# Shaping a nanobody against a Veillonella nucleotidyltransferase domain protein

The target was a polymerase beta nucleotidyltransferase domain-containing protein from Veillonella, possibly just one domain of it. Its site spanned helices, strands and loops, mixing hydrophobic side chains with many acidic ones.

Target sequence: MVKFNTSQKEITLEEIQNITTPLFKKYGFKSAYLFGYYASNTTIIDIDIEFMVEDSDKTEELDMLDWYDMIDDFEHTLQLPCQITDIDILKSDNHNYLKKKYYDKSILIYKEN

Starting nanobody (VHH) sequence: EVQLVESGGGLVQPGRSLTLSCAASGFTVSDEVMGWYRQAPGKQRELVAAIDGDKTRYIDSVRGRFTISRDNAKNSIYLQMNSLRPEDTALYYCARLGYPDSGFTLDPYWGQGTQVTVSS

Folding the sequences together gives this model.
Amino acid sequence: MVKFNTSQKEITLEEIQNITTPLFKKYGFKSAYLFGYYASNTTIIDIDIEFMVEDSDKTEELDMLDWYDMIDDFEHTLQLPCQITDIDILKSDNHNYLKKKYYDKSILIYKEN
Amino acid sequence: EVQLVESGGGLVQPGRSLTLSCAASGFTVSDEVMGWYRQAPGKQRELVAAIDGDKTRYIDSVRGRFTISRDNAKNSIYLQMNSLRPEDTALYYCARLGYPDSGFTLDPYWGQGTQVTVSS
Repeated sequence: MVKFNTSQKEITLEEIQNITTPLFKKYGFKSAYLFGYYASNTTIIDIDIEFMVEDSDKTEELDMLDWYDMIDDFEHTLQLPCQITDIDILKSDNHNYLKKKYYDKSILIYKEN
Repeated sequence: EVQLVESGGGLVQPGRSLTLSCAASGFTVSDEVMGWYRQAPGKQRELVAAIDGDKTRYIDSVRGRFTISRDNAKNSIYLQMNSLRPEDTALYYCARLGYPDSGFTLDPYWGQGTQVTVSS
């Protein structure tokens, strides 16, 4: 996130998982993966934390404003900017580039019981 | 070629009003989810208001004081801020928000922002 000052806080994978597990459970997602820079275990820089989530019947009821309220909830709880995207986007042929770039480096961080 | 240009910020006393404007080019605002982020020094960004079609949403701290609106003829959105408080002091960004299934990331597209400072 170039416009947002996130360099003030370092965070580990374990901390991300511990902080976000109650949130994924609260909203009712089936699973969540950490993608991108944080999943690649490269040098931490000022970029958004990227999550991919698998929807449930409950989370499919969220409209776009609800979805952005949820992202805001995550950002305030983490105190870091983040993005949350439906994993179904990776199932589209239009996103083969994304599958290749990110899928092999994803980390499962939440799965419902 | 997408551009979002914010204006209308300034220094005002507590209890006063400001209207922020956001002129969009390169896309049609009525086709998108649009919003206003703010970020104060040392704080996490927050999405204070958003508009999607006829629906609007606000965070609790601004509900009843701030109003987001859209003018399709001017391809613009606005944030009317009434009863301003010192805690509303922030850099305000107009944003085009993505849909969860339309891209890999939901990073908002936004410009440089407009500063609002509420101080006595």

All structures and binding outcomes here were predictions from modelled interfaces, not measurements. Numbering runs sequentially along each chain, without an antibody scheme. Each mutant was made from, and compared with, the best design so far, called the incumbent.

## The CDR3 loop

The first mutant had isoleucine in place of Ser102, which grazed the target's Ile89 and His95. With this edit included, the binder was predicted to fall far behind the incumbent. No reliable pose emerged, so contacts could not explain the loss.

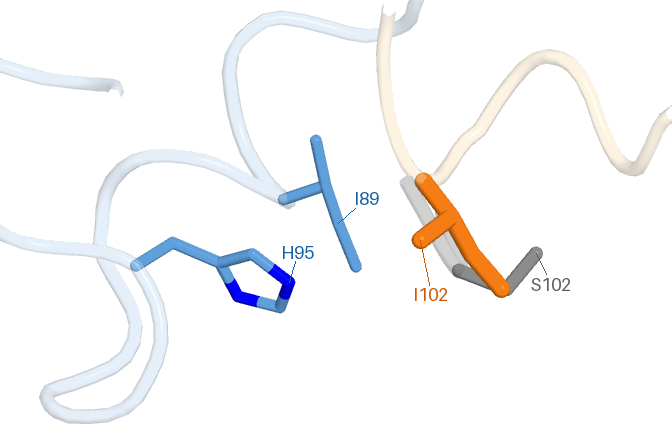
Isoleucine (orange) in place of binder Ser102 (gray), with target Ile89 and His95 (blue). Throughout, dashed lines are the polar contacts of just the one model drawn; some don't hold up in repeat predictions, and the text doesn't count them.

Next came tyrosine in place of Asp107, which had no stable contact with the target. The edit improved predicted binding, and this mutant became the incumbent. Tyr107 rested against target Met1 and Gln83 and hydrogen-bonded to Glu50. A neutral ring with a hydroxyl probably suited this acidic neighbourhood better than a carboxylate.

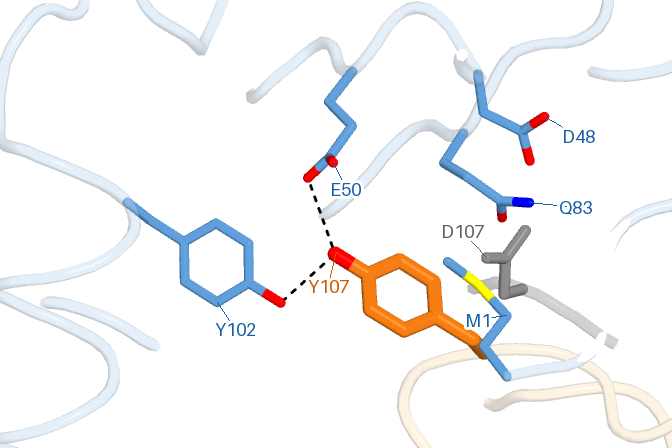
Tyrosine in place of binder Asp107, with target Met1, Asp48, Glu50 and Gln83.

Arginine was then put in place of Asp101, which only brushed target Asp86 and Ile89. For this binder, the edit was predicted to help, and it was carried forward with Tyr107. Arg101 formed salt bridges with target Asp55 and Asp86, hydrogen-bonded to the backbones of Thr59 and Leu62, and lay against Met64 and Trp67. Its charged tip apparently complemented the acids while its long stem covered hydrophobic surface.

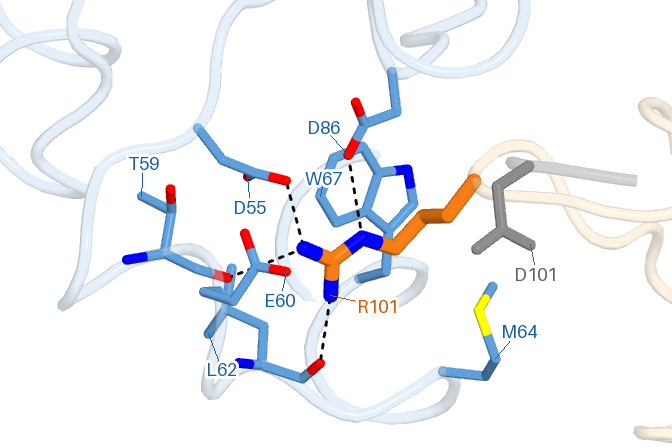
Arginine in place of binder Asp101, with target Asp55, Thr59, Leu62, Met64, Trp67 and Asp86.

Another mutant had aspartate in place of Pro100, which contacted target Trp67 and Tyr68 and shared a backbone hydrogen bond with Asp86. As long as it carried this edit, the binder was expected to underperform the incumbent. Asp100 merely skimmed target Met64, suggesting that a charged group was a poor substitute for proline's ring beside the aromatics.

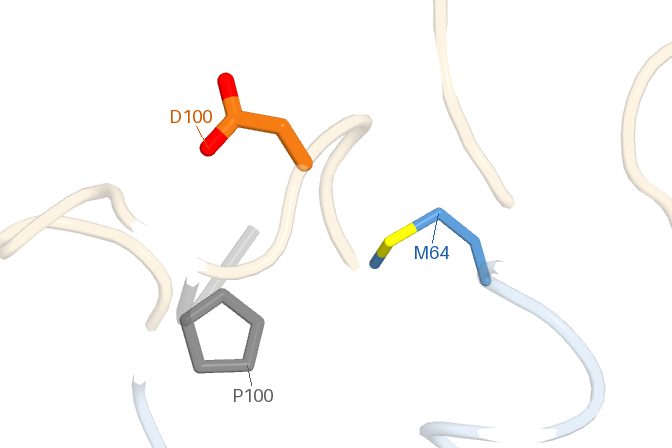
Aspartate in place of binder Pro100, with target Met64 and the old binder laid onto the new pose.

## CDR2 and the facing helix

Tyrosine was tried in place of Ala50, which lightly touched target Leu65. The edit made predicted binding far worse. The mutant could not be placed on the target with confidence, so crowding by the large ring was only a possible explanation.

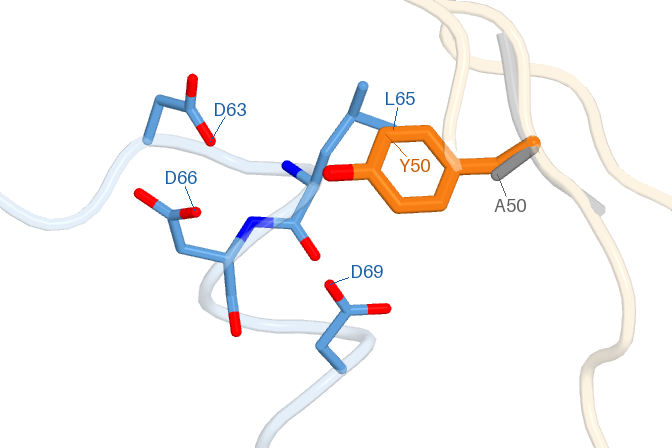
Tyrosine in place of binder Ala50, laid onto the earlier design's pose, with target Asp63, Leu65, Asp66 and Asp69.

Leucine was tried next in place of the same Ala50. For this binder, the edit helped predicted binding, and the new incumbent carried Leu50, Arg101 and Tyr107. Leu50 nestled against target Leu65 and Tyr68, probably filling hydrophobic space that alanine had left open.

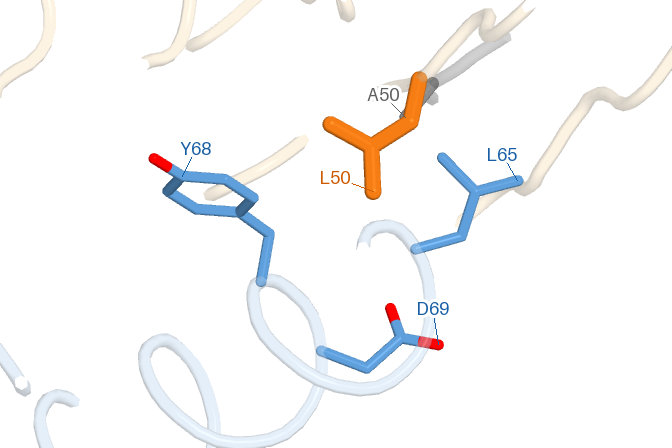
Leucine in place of binder Ala50, with target Leu65, Tyr68 and Asp69.

## CDR3 and CDR1 around the target's Met64 and Tyr68

The following mutant had alanine in place of Gly98, whose backbone hydrogen-bonded to target Tyr68. With this edit, the binder was predicted to trail the incumbent. The bond survived, but binder Pro100, Arg101 and Phe104 lost their packing against target Tyr68, Met64 and Asn94, respectively. The added methyl group may have shifted the loop.

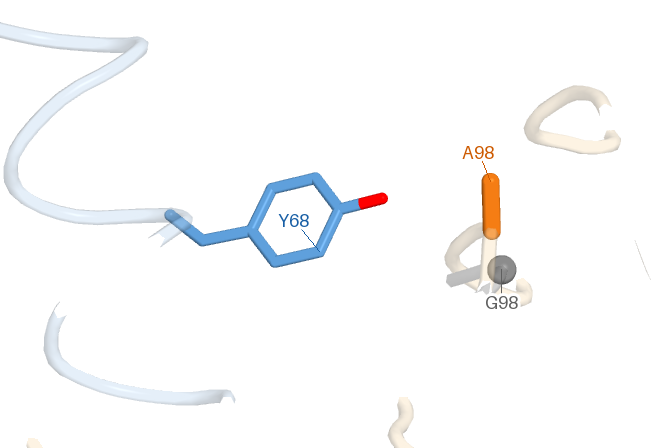
Alanine in place of binder Gly98, with target Tyr68.

Serine went in place of Arg101, the salt-bridge partner of target Asp55 and Asp86. The prediction was for far weaker binding. Ser101 made no lasting contact, presumably because it had neither the reach nor the charge for this pocket.

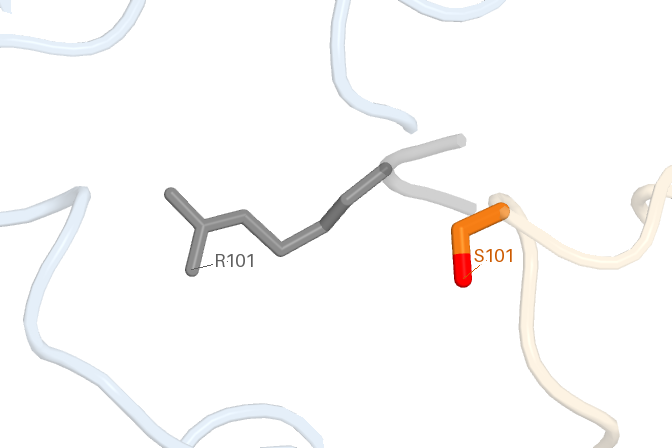
Serine in place of binder Arg101, with the old binder laid onto the new pose and no target residue near enough to draw.

Tyrosine was also put in place of Arg101, between the same two acids. For this binder, the edit greatly hindered computed binding. Tyr101 hydrogen-bonded to target Asp55 and leaned on Asp86, which suggested that size and a neutral donor could not replace arginine's charged network.

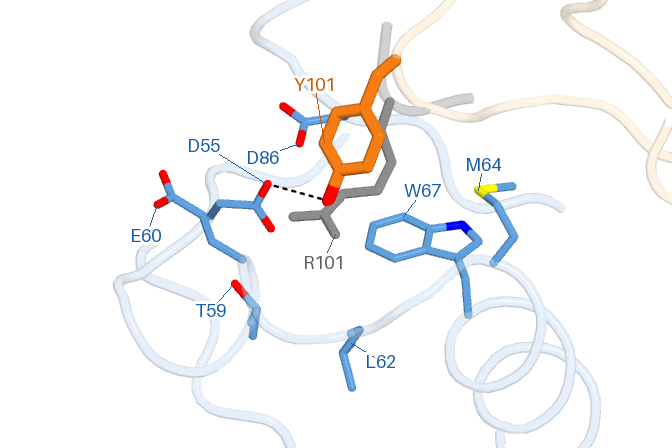
Tyrosine in place of binder Arg101, with target Asp55, Met64, Trp67 and Asp86.

In CDR1, glycine went in place of Val33, which lay against target Met64. With this edit included, the binder was expected to track the incumbent closely, and valine stayed. Gly33 hardly reached Met64, but binder Asp52 picked up contact with it, perhaps offsetting the loss.

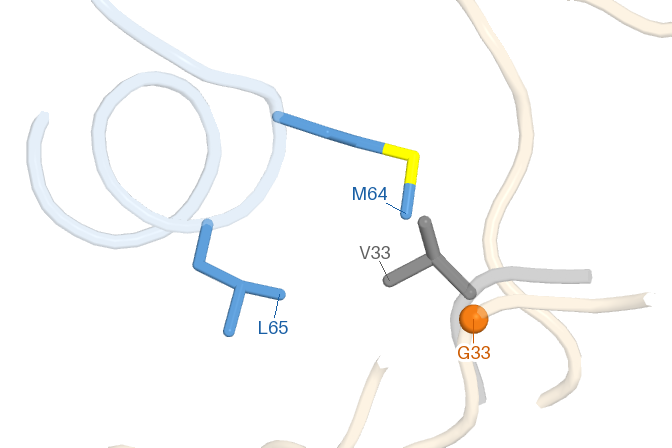
Glycine in place of binder Val33, with target Met64 and Leu65.

Isoleucine was put in place of Pro100, which by now touched target Met64, Trp67 and Tyr68 and kept its backbone bond to Asp86. The edit weakened predicted binding. Of those contacts, Ile100 retained only Trp67. Since charged and hydrophobic replacements had both lost the backbone bond, proline's constrained shape probably mattered.

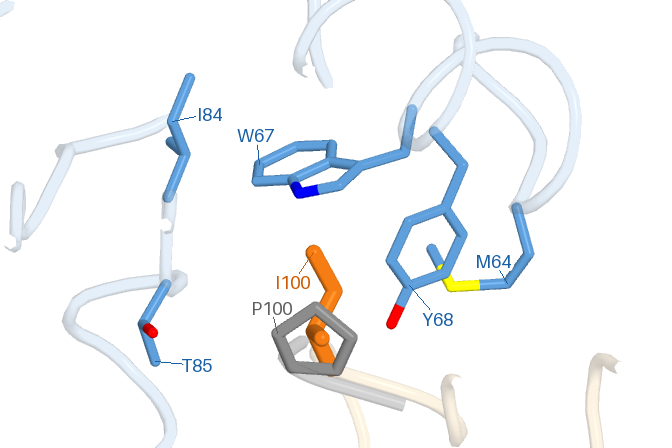
Isoleucine in place of binder Pro100, with target Met64, Trp67 and Tyr68.

The next mutant had glutamate in place of Arg101, still paired with target Asp55 and Asp86. For this binder, the edit was predicted to hinder binding severely. Glu101 only grazed target Ile89, and neighbouring binder Pro100 lost its backbone bond to Asp86. Repulsion from the acidic pocket was the likely cause.

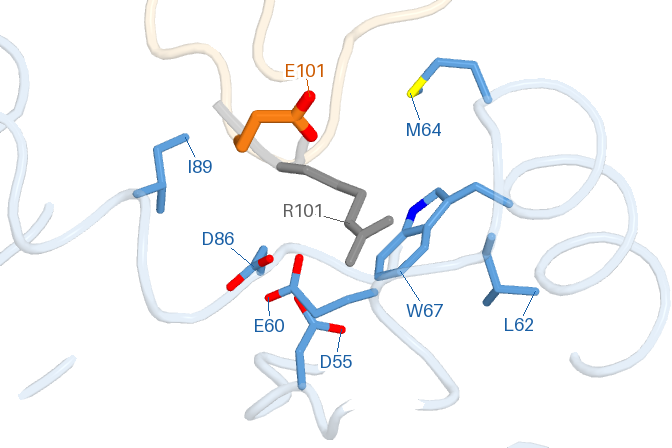
Glutamate in place of binder Arg101, with target Asp55, Glu60, Asp86 and Ile89.

Aspartate in place of Arg101 returned that salt-bridging position to its starting residue. As long as it carried this edit, the binder was predicted to lag far behind the incumbent. Asp101 sat against the like-charged target Asp86, and binder Pro100 again lost its backbone bond. Together, the mutants at 101 pointed to a need for both length and positive charge.

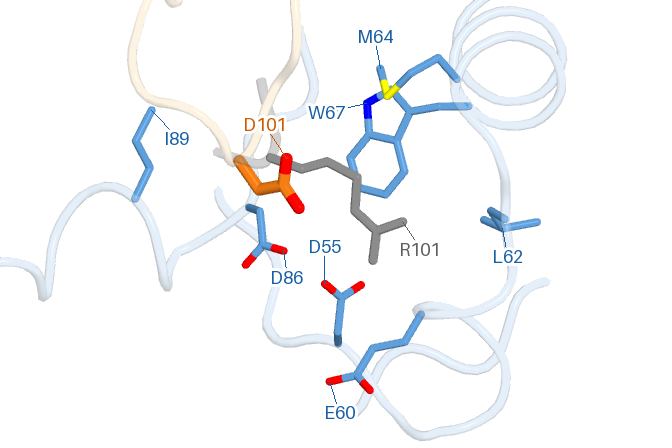
Aspartate in place of binder Arg101, with target Asp55, Glu60, Trp67 and Asp86.

## Farther along CDR3, and the CDR2 face

Leucine went in place of Gly103, whose backbone hydrogen-bonded to target His95. The edit made modelled binding far worse. Leu103 reached target Leu98, but the His95 bond disappeared, as did binder Arg101's bonds to the backbones of target Thr59 and Leu62. Accommodating a side chain here probably displaced the loop.

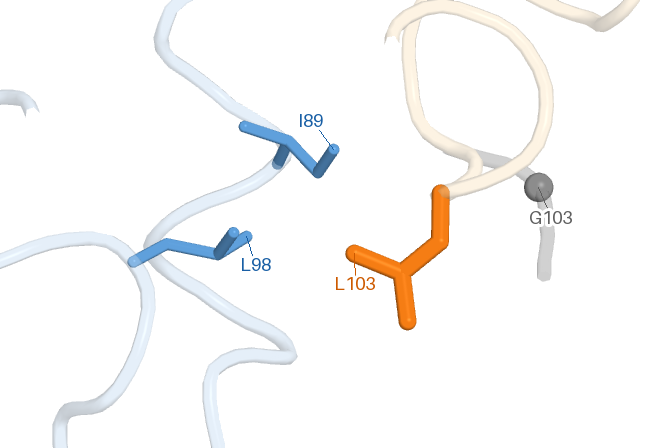
Leucine in place of binder Gly103, with target Ile89 and Leu98 and the old binder laid onto the new pose.

In CDR2, phenylalanine was put in place of Leu50, which contacted target Leu65 and Tyr68. For this binder, the edit sharply reduced predicted binding. Phe50 kept Leu65 but traded Tyr68 for Asp69. Taken with the earlier tyrosine, this suggested a space that fitted a branched aliphatic side chain better than an aromatic ring.

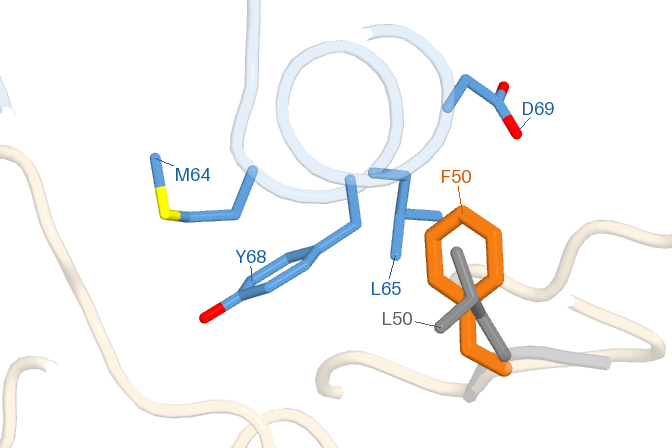
Phenylalanine in place of binder Leu50, with target Met64, Leu65, Tyr68 and Asp69.

Back in CDR3, glycine went in place of Thr105, which had no persistent target contact. With this edit, the binder was expected to underperform the incumbent. Gly105 had no such contact either, and binder Phe104 parted from target Asn94. The contacts explained little, although glycine may have loosened the loop.

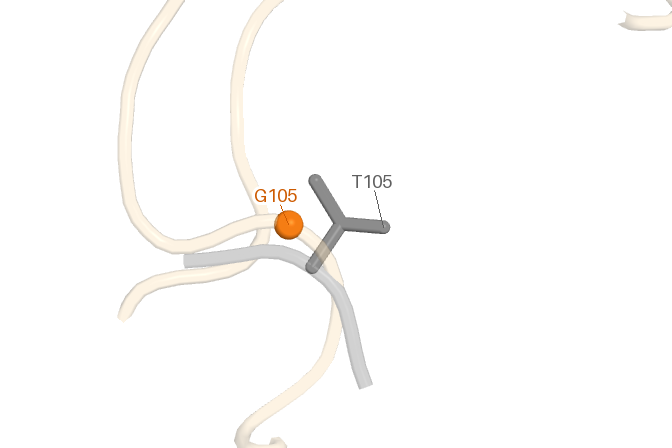
Glycine in place of binder Thr105, with no target residue near enough to draw.

Aspartate was tried in place of Gly103, the backbone partner of target His95. The edit worsened predicted binding. Asp103 lost that bond and only brushed target Ile89, while binder Phe104 moved from target Asn94 to Thr85 and Ile89. As with leucine, adding a side chain seemed to disturb a conformation that glycine allowed.

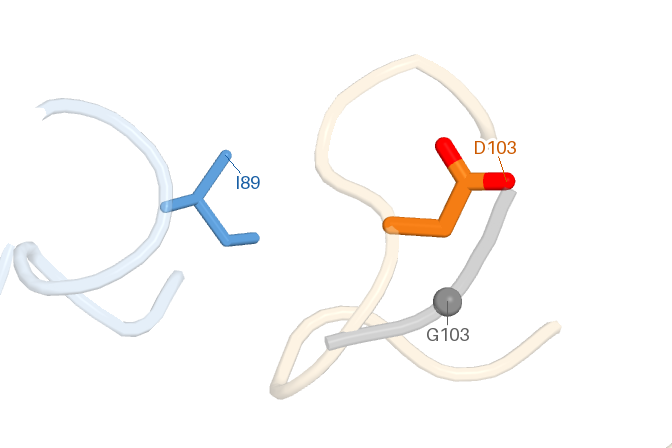
Aspartate in place of binder Gly103, with target Ile89.

## The whole interface

The best design combined leucine in place of Ala50, arginine in place of Asp101 and tyrosine in place of Asp107. It was predicted to bind far better than the starting nanobody, through a confidently modelled interface.

Final sequence: EVQLVESGGGLVQPGRSLTLSCAASGFTVSDEVMGWYRQAPGKQRELVALIDGDKTRYIDSVRGRFTISRDNAKNSIYLQMNSLRPEDTALYYCARLGYPRSGFTLYPYWGQGTQVTVSS

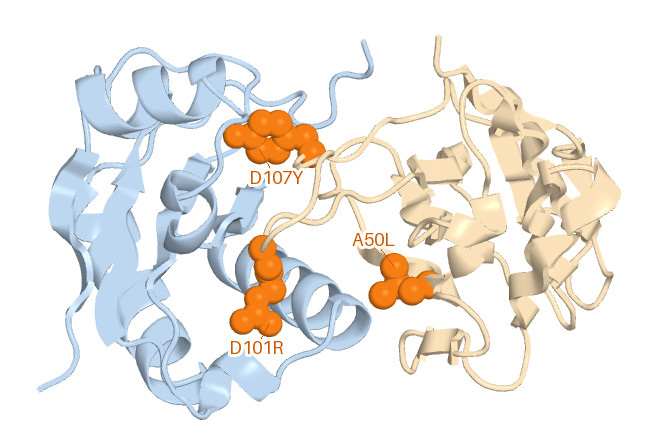
The final complex, with the target pale blue, the binder pale orange, and binder Leu50, Arg101 and Tyr107 as orange spheres.

The predictions favored a long, positive side chain at binder position 101, where arginine bridged target Asp55 and Asp86. They also favored a medium aliphatic residue at 50, against target Leu65 and Tyr68, and tyrosine at 107, bonded to target Glu50. Untested binder positions supplied further contacts: Arg45, Lys55 and Arg57 paired with target acids, while Tyr93 and Trp110 covered target Val2 and Phe4.

Although the binder's Val33 side chain appeared dispensable, the predictions favored keeping Gly98, Pro100, Ser102, Gly103 and Thr105, probably to preserve the shape of CDR3. They argued against aromatic rings at 50, neutral or acidic residues at 101, and added side chains at those two glycines.